# Edits to a minibinder against a bacterial HTH hxlR-type domain-containing protein

Target sequence: MTPTERDYRQQEAFHRLTDVLRCKWTVAVLDALGQGINRPGQILRALPGLTTKVLYERVHKLERYGLVVRRAYPELPPRVEYELTERGQQLIELIRQMRAFAQAWVDEVAEDASFTEK

Starting binder: SEYEGMTPEQLEARRANDRYTSYLVRKNKQLLRSMMQKLAEYRRLRQAMKDEERREEARREYRRVKREFDRDMREFQRTFRQLVEVIFNVPQ

In silico complex, binder last:
Amino acid sequence: MTPTERDYRQQEAFHRLTDVLRCKWTVAVLDALGQGINRPGQILRALPGLTTKVLYERVHKLERYGLVVRRAYPELPPRVEYELTERGQQLIELIRQMRAFAQAWVDEVAEDASFTEK
Amino acid sequence: SEYEGMTPEQLEARRANDRYTSYLVRKNKQLLRSMMQKLAEYRRLRQAMKDEERREEARREYRRVKREFDRDMREFQRTFRQLVEVIFNVPQ
């Protein structure tokens, strides 16, 4: 792989990561799925303010990225569930840890600033 | 399932990729935990610096912990970049 091809792959990967992280609803939907909240109605109730249109836009994107799969069960009426793929589960677990680290780091910066250091 | 229709060569490539992904996940989680522990150590060391008797030793320890934190951060940035590439990119 040439350096130019490697740079393109890295840029694409970070574009997709940024796309997921940029919108609070995308991360919130991933997080709900990681908690086992996997039906559209359940997700909407768990995330006040999220519309049906936005929910389906977010899960469709997550499907394209290979982070979520859609499952339809023949019931009356039909039941639809979304499930994290292995990569989707790995990503949300990492995001949860990064969020904890970011909070700890923000708290540390605030403490350090109170010391007044050059 | 997702293995259906794969040649033995394709199956081995998939398993190797899965092992590498798992390694990167574990490494990133270990580095985040290590850095979290060092942030907690900063708080303890700042408190020790308030004690005149312990101040000099606490400052030496603070500098050492900071060097280790910075090393962990650089390694995390490197391995996190690799993980994002694996999660979001399709192999050639």
């Amino acid at each position: 792989m040439t350096p130019t091809e490697r740079d393109y792959r890295q840029q694409e990967a970070f574009h997709r990561l940024t796309d997921v992280l940029r919108c609070k609803w995308t991360v919130a939907v991933l997080d709900a799925l990681g908690q086992g909240i996997n039906r559209p109605g359940q997700i909407l109730r768990a995330l006040p303010g999220l519309t049906t249109k936005v929910l389906y836009e977010r899960v469709h994107k997550l499907e394209r990225y290979g982070l979520v799969v859609r499952r339809a069960y023949p019931e009356l009426p039909p039941r639809v569930e979304y499930e994290l793929t292995e990569r989707g589960q790995q990503l949300i677990e990492l995001i949860r840890q990064m969020r904890a680290f970011a909070q700890a780091w923000v708290d540390e910066v605030a403490e350090d600033a109170s010391f007044t250091e050059k | 399932s997702e293995y259906e229709g794969m040649t033995p060569e394709q199956l081995e490539a998939r398993r190797a990729n899965d092992r590498y992904t798992s390694y990167l996940v574990r490494k990133n989680k270990q580095l985040l935990r290590s850095m979290m522990q060092k942030l907690a150590e900063y708080r303890r060391l700042r408190q020790a610096m308030k004690d005149e008797e312990r101040r000099e030793e606490a400052r030496r320890e603070y500098r050492r912990v900071k060097r280790e934190f910075d090393r962990d951060m650089r390694e995390f940035q490197r391995t996190f970049r690799q993980l994002v590439e694996v999660i979001f990119n399709v192999p050639q």

All structures and binding outcomes here are computed predictions, not measurements.

## 1. Y42R

The Y42R variant's affinity is estimated to be close to that of the starting design, which remains the current lead. On the binder's first helix, Y42 rests against target E108. Arginine keeps that contact and forms salt bridges with target E108 and D112, but these bring no evident gain.

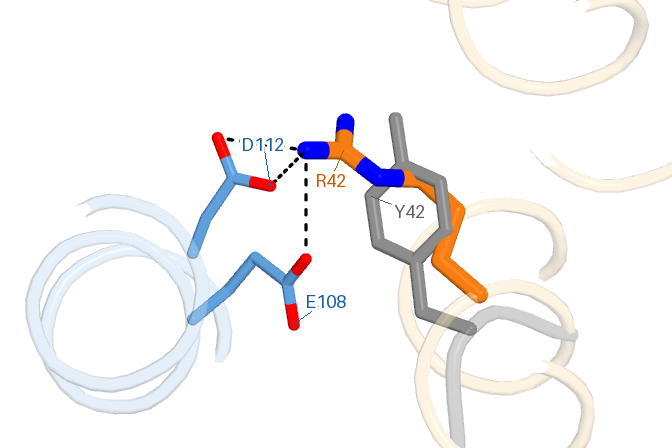
Y42R beside target E108 and D112, with the old side chain gray, the new one orange and target residues blue. In every panel, a dashed line is a polar contact in that particular model; the text goes by what most predictions agree on, which may be fewer bonds.

## 2. R46E

Carrying R46E, the complex appears less stable than the current lead's, and the edit is dropped. First-helix R46 pairs with target E108 and touches E111 and F115. The variant cannot be placed reliably, plausibly because this acidic stretch of target helix repels glutamate.

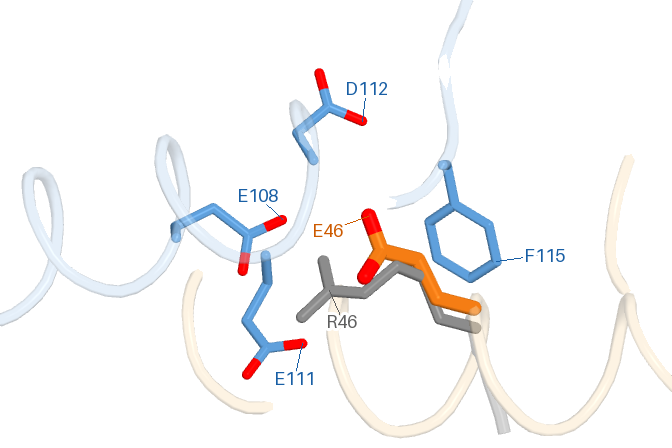
R46E superimposed on the earlier pose, with target E108, E111, D112 and F115.

## 3. V84M

Predicted binding after V84M is far better, making this the current lead. On the second helix, V84 contacts target A13 and L17, whereas the longer methionine meets V20 and L21 in a target loop. The pose shifts: binder S22 hydrogen-bonds to target Q90, binder N28 and F76 gain contacts, and binder D18 leaves the like-charged target E86. The benefit may come from this wider reseating as much as from methionine itself.

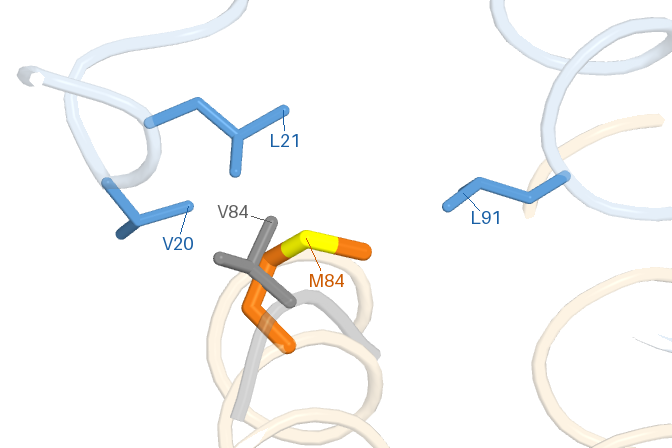
V84M near target V20, L21 and L91, with the old binder superimposed on the new pose.

## 4. I87Q

In the I87Q variant, the modelled interaction is preserved, and the current lead stands. Second-helix I87 lies against target L67 and L91. Glutamine loses L91 but hydrogen-bonds to target R87 and the Y65 backbone, apparently an even trade of nonpolar for polar contact.

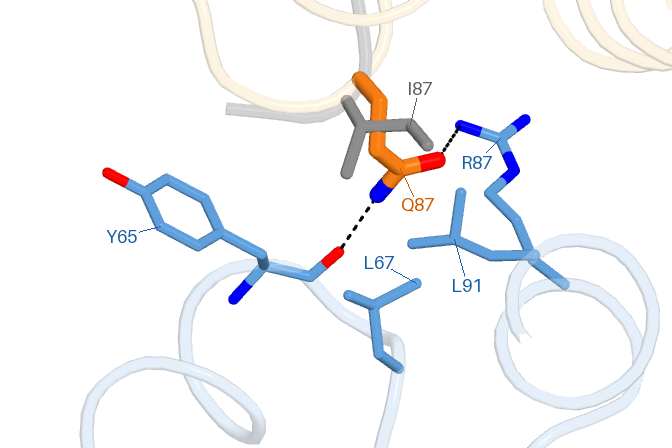
I87Q among target Y65, L67, R87 and L91.

## 5. N17S/T21H

The N17S/T21H variant's affinity is estimated to be higher, and it becomes the current lead. Both positions lie on the first helix. Serine retains the hydrogen bonding of N17 to target R87 and adds a backbone-mediated bond. T21 only grazes R87, while the larger histidine lies against both R87 and target Q90, hydrogen-bonding to the latter. This fuller polar fit may explain the gain, though neither edit is tested alone.

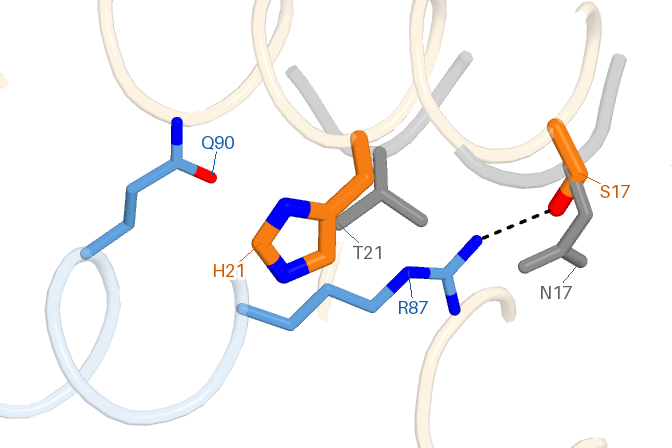
N17S/T21H beside target R87 and Q90.

## 6. L39K/F69Y

Carrying L39K/F69Y, the complex appears far less stable, and both edits are discarded. First-helix L39 and second-helix F69 meet target F101 and W105, with L39 also reaching A104 and E108. No dependable pose emerges. Burying a charge or a hydroxyl against this aromatic patch could be costly, but the two effects cannot be separated.

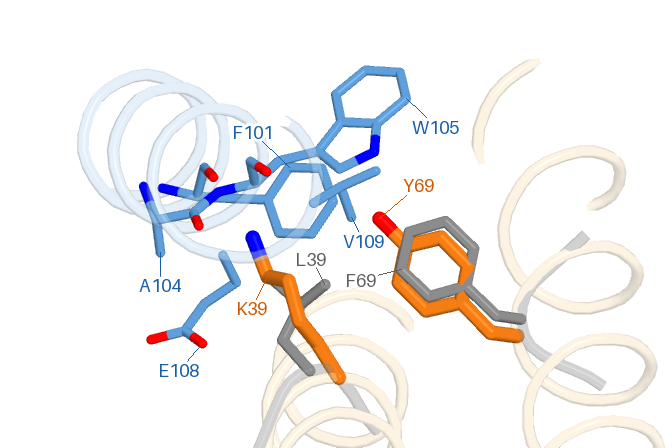
L39K/F69Y superimposed on the earlier pose, with target F101, A104, W105, E108 and V109.

## 7. R46E

Predicted binding after R46E is far worse than that of the current lead, which is retained. Here binder R46 forms salt bridges with target E108 and D112 and touches F115. The variant's position is again uncertain, consistent with repulsion between carboxylates.

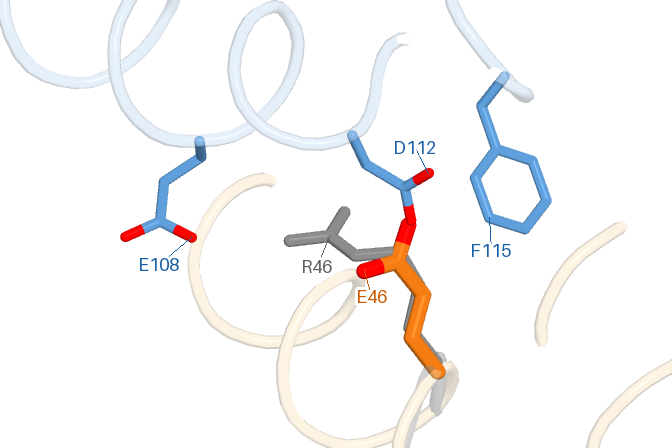
R46E superimposed on the earlier pose, with target E108, D112 and F115.

## 8. F88K

In the F88K variant, the modelled interaction is strengthened, giving a new current lead. Near the end of the second helix, F88 contacts target L21 and Y65. Lysine keeps only Y65, which binder I87 and V90 now also reach, while binder M84 loses target V20. Removing the ring may let this end settle against Y65; no salt bridge from lysine accounts for the gain.

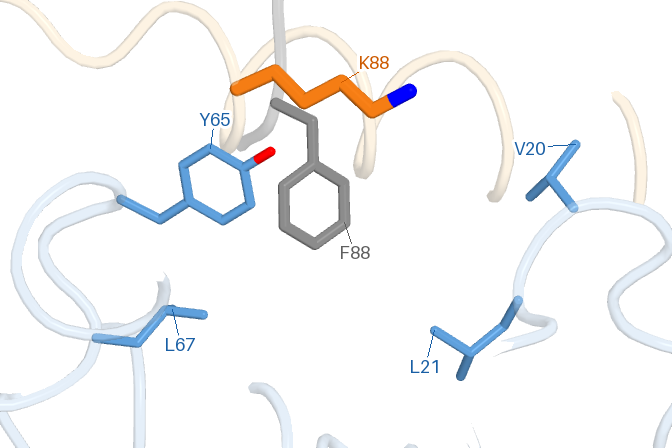
F88K near target V20, L21, Y65 and L67.

## 9. R46E

The R46E variant's affinity is estimated to be far lower, so the current lead keeps arginine. Binder R46 now pairs with target E108 and E111 while touching F115. Glutamate again leaves the pose unresolved, suggesting that the charge conflict persists despite the edits elsewhere.

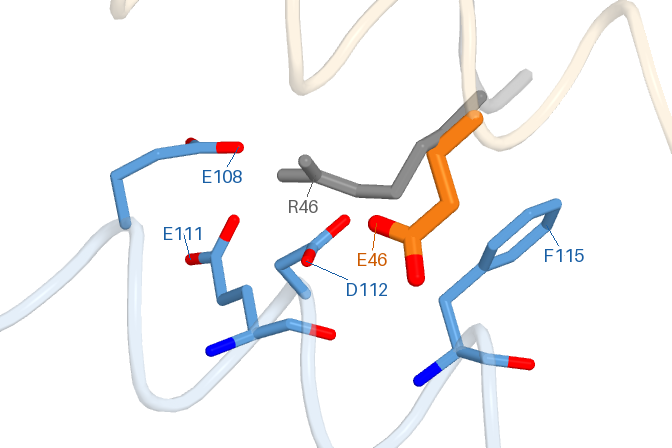
R46E superimposed on the earlier pose, with target E108, E111, D112 and F115.

## 10. F76V

Carrying F76V, the complex appears as stable as the current lead's, and the edit is not adopted. Second-helix F76 sits against target L17 and M98, which the smaller valine scarcely reaches. New contacts from binder R81 and M84 to target V20 may compensate.

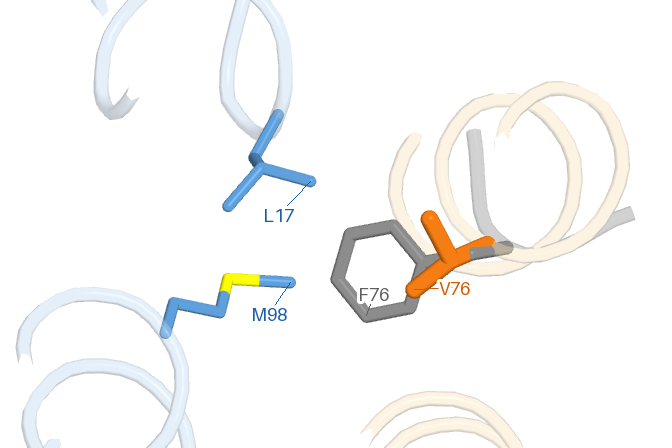
F76V beside target L17 and M98.

## 11. R81W

Predicted binding after R81W is on par with that of the current lead, which is unchanged. Second-helix R81 forms a salt bridge with target D19, whereas tryptophan lies against target L17 and V20. This mixed surface seems to accept either charge pairing or nonpolar contact.

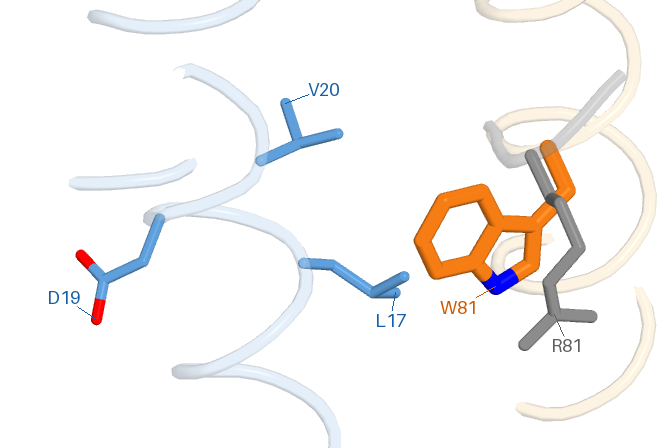
R81W near target L17, D19 and V20.

## 12. V25I

In the V25I variant, the modelled interaction is maintained, and the current lead stays. First-helix V25 touches target Q90, and isoleucine extends to L94 as well. The extra carbon fits but apparently adds little.

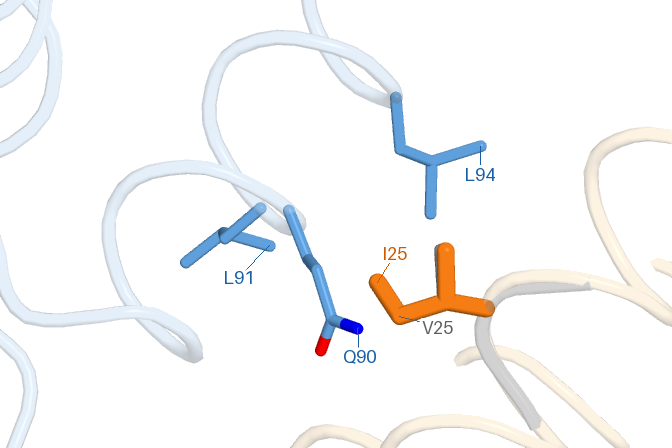
V25I beside target Q90, L91 and L94.

## 13. L39A

The L39A variant's affinity is estimated to be similar to that of the current lead, which keeps leucine. Of the target residues around binder L39 (F101, A104, W105 and E108), alanine reaches only W105. Binder R43 replaces R46 as the salt-bridge partner of E108, perhaps offsetting the loss. Leucine's bulk thus seems dispensable, so lost bulk alone is unlikely to explain the L39K/F69Y result.

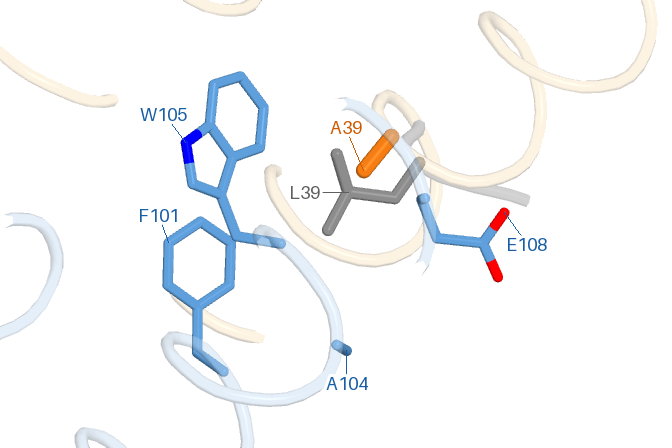
L39A facing target F101, A104, W105 and E108.

## 14. K88Q

Carrying K88Q, the complex appears about equally stable, and the current lead is kept. Like lysine, glutamine rests against target Y65. This suggests that the earlier gain at binder position 88 reflects a flexible polar side chain replacing the ring, rather than positive charge.

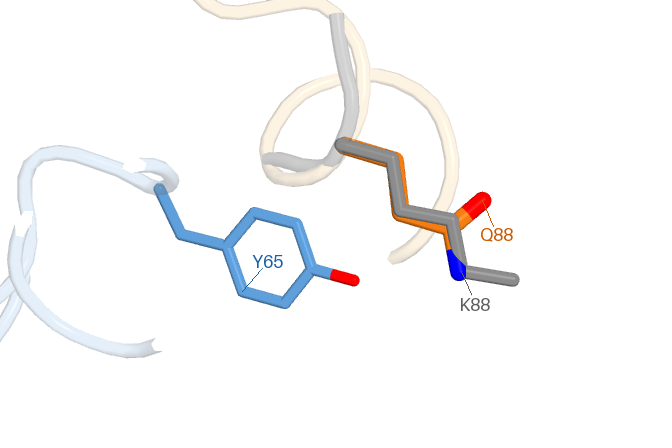
K88Q beside target Y65.

## 15. R46K

Predicted binding after R46K matches that of the current lead, and the edit is not carried forward. Binder R46 pairs with target E108 and E111, while lysine only brushes E108 and D112, and binder R43 takes up E108. Since losing the R46 salt bridges is tolerated, the penalty for glutamate more likely arises from its negative charge.

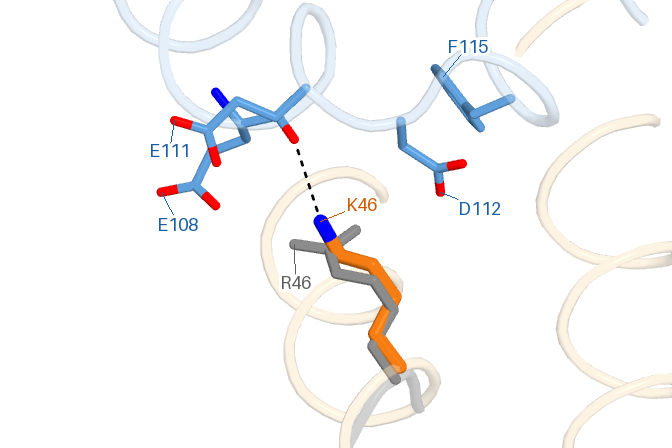
R46K near target E108, E111, D112 and F115.

## 16. M73H

In the M73H variant, the modelled interaction is preserved, leaving the current lead in place. Second-helix M73 contacts target L17, F101 and W105. Histidine gives up F101 but hydrogen-bonds to the backbone of target R16, which may pay for its polarity.

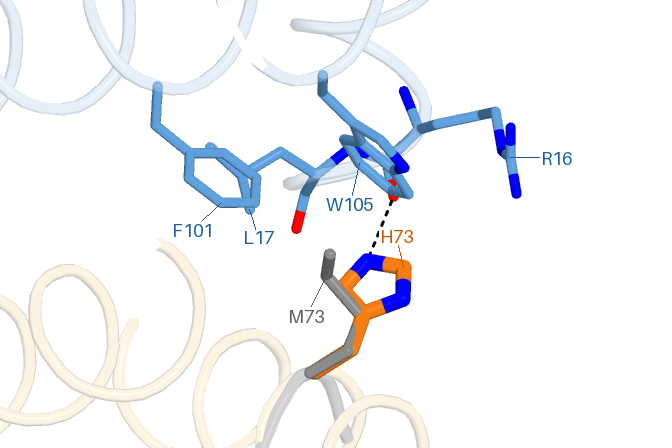
M73H among target R16, L17, F101 and W105.

## 17. L32M

The L32M variant's affinity is estimated to be close to that of the current lead, and leucine is retained. First-helix L32 meets target Q97, M98 and F101. Methionine keeps M98 and F101, so either hydrophobic side chain seems adequate.

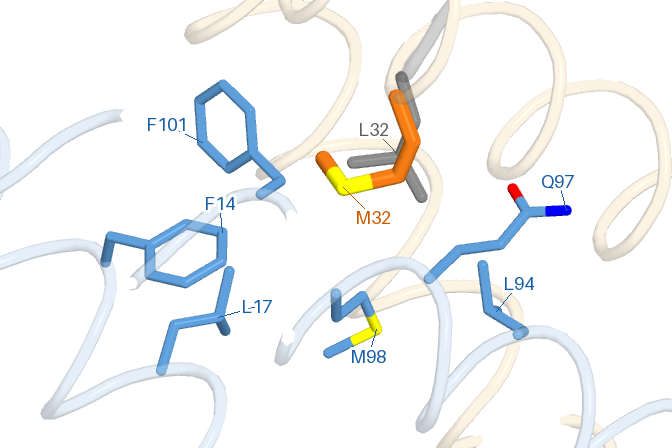
L32M with target F14, L17, L94, Q97, M98 and F101.

## Final design and target preferences

The best design is variant 8, carrying N17S/T21H/V84M/F88K. Its interface is modelled with confidence, and its predicted binding is far better than that of the starting design.

Final binder: SEYEGMTPEQLEARRASDRYHSYLVRKNKQLLRSMMQKLAEYRRLRQAMKDEERREEARREYRRVKREFDRDMREFQRTFRQLMEVIKNVPQ

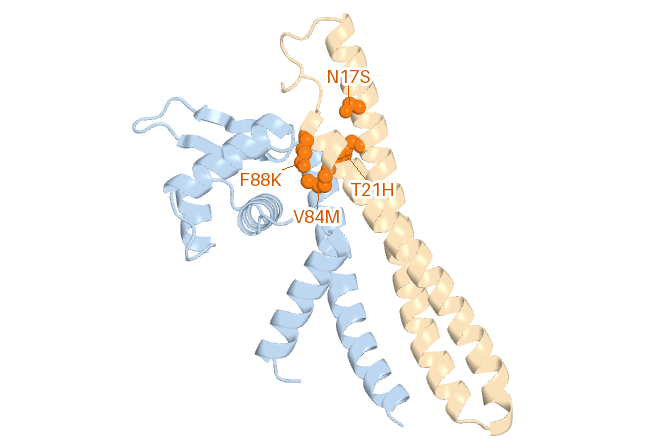
The final complex, with the target pale blue, the binder pale orange and side chains that differ from the start as orange spheres.

The predictions favor a largely hydrophobic face, formed by binder L32, M35, M36, L39, F69, M73, F76 and F80, over target L17, L94, M98, F101 and W105. Individual changes at 32, 39, 73 and 76 are tolerated but bring no gain. Methionine is preferred to valine at binder position 84, near the target's V20–L21 loop.

Around this face, the predictions favor the hydrogen-bonding pair S17 and H21 opposite target R87 and Q90, and a flexible polar residue, lysine or glutamine, at position 88 beside target Y65. Position 46 suits arginine or lysine, facing target E108, E111 and D112. The changes to avoid are glutamate at 46 and the combination of lysine at 39 with tyrosine at 69.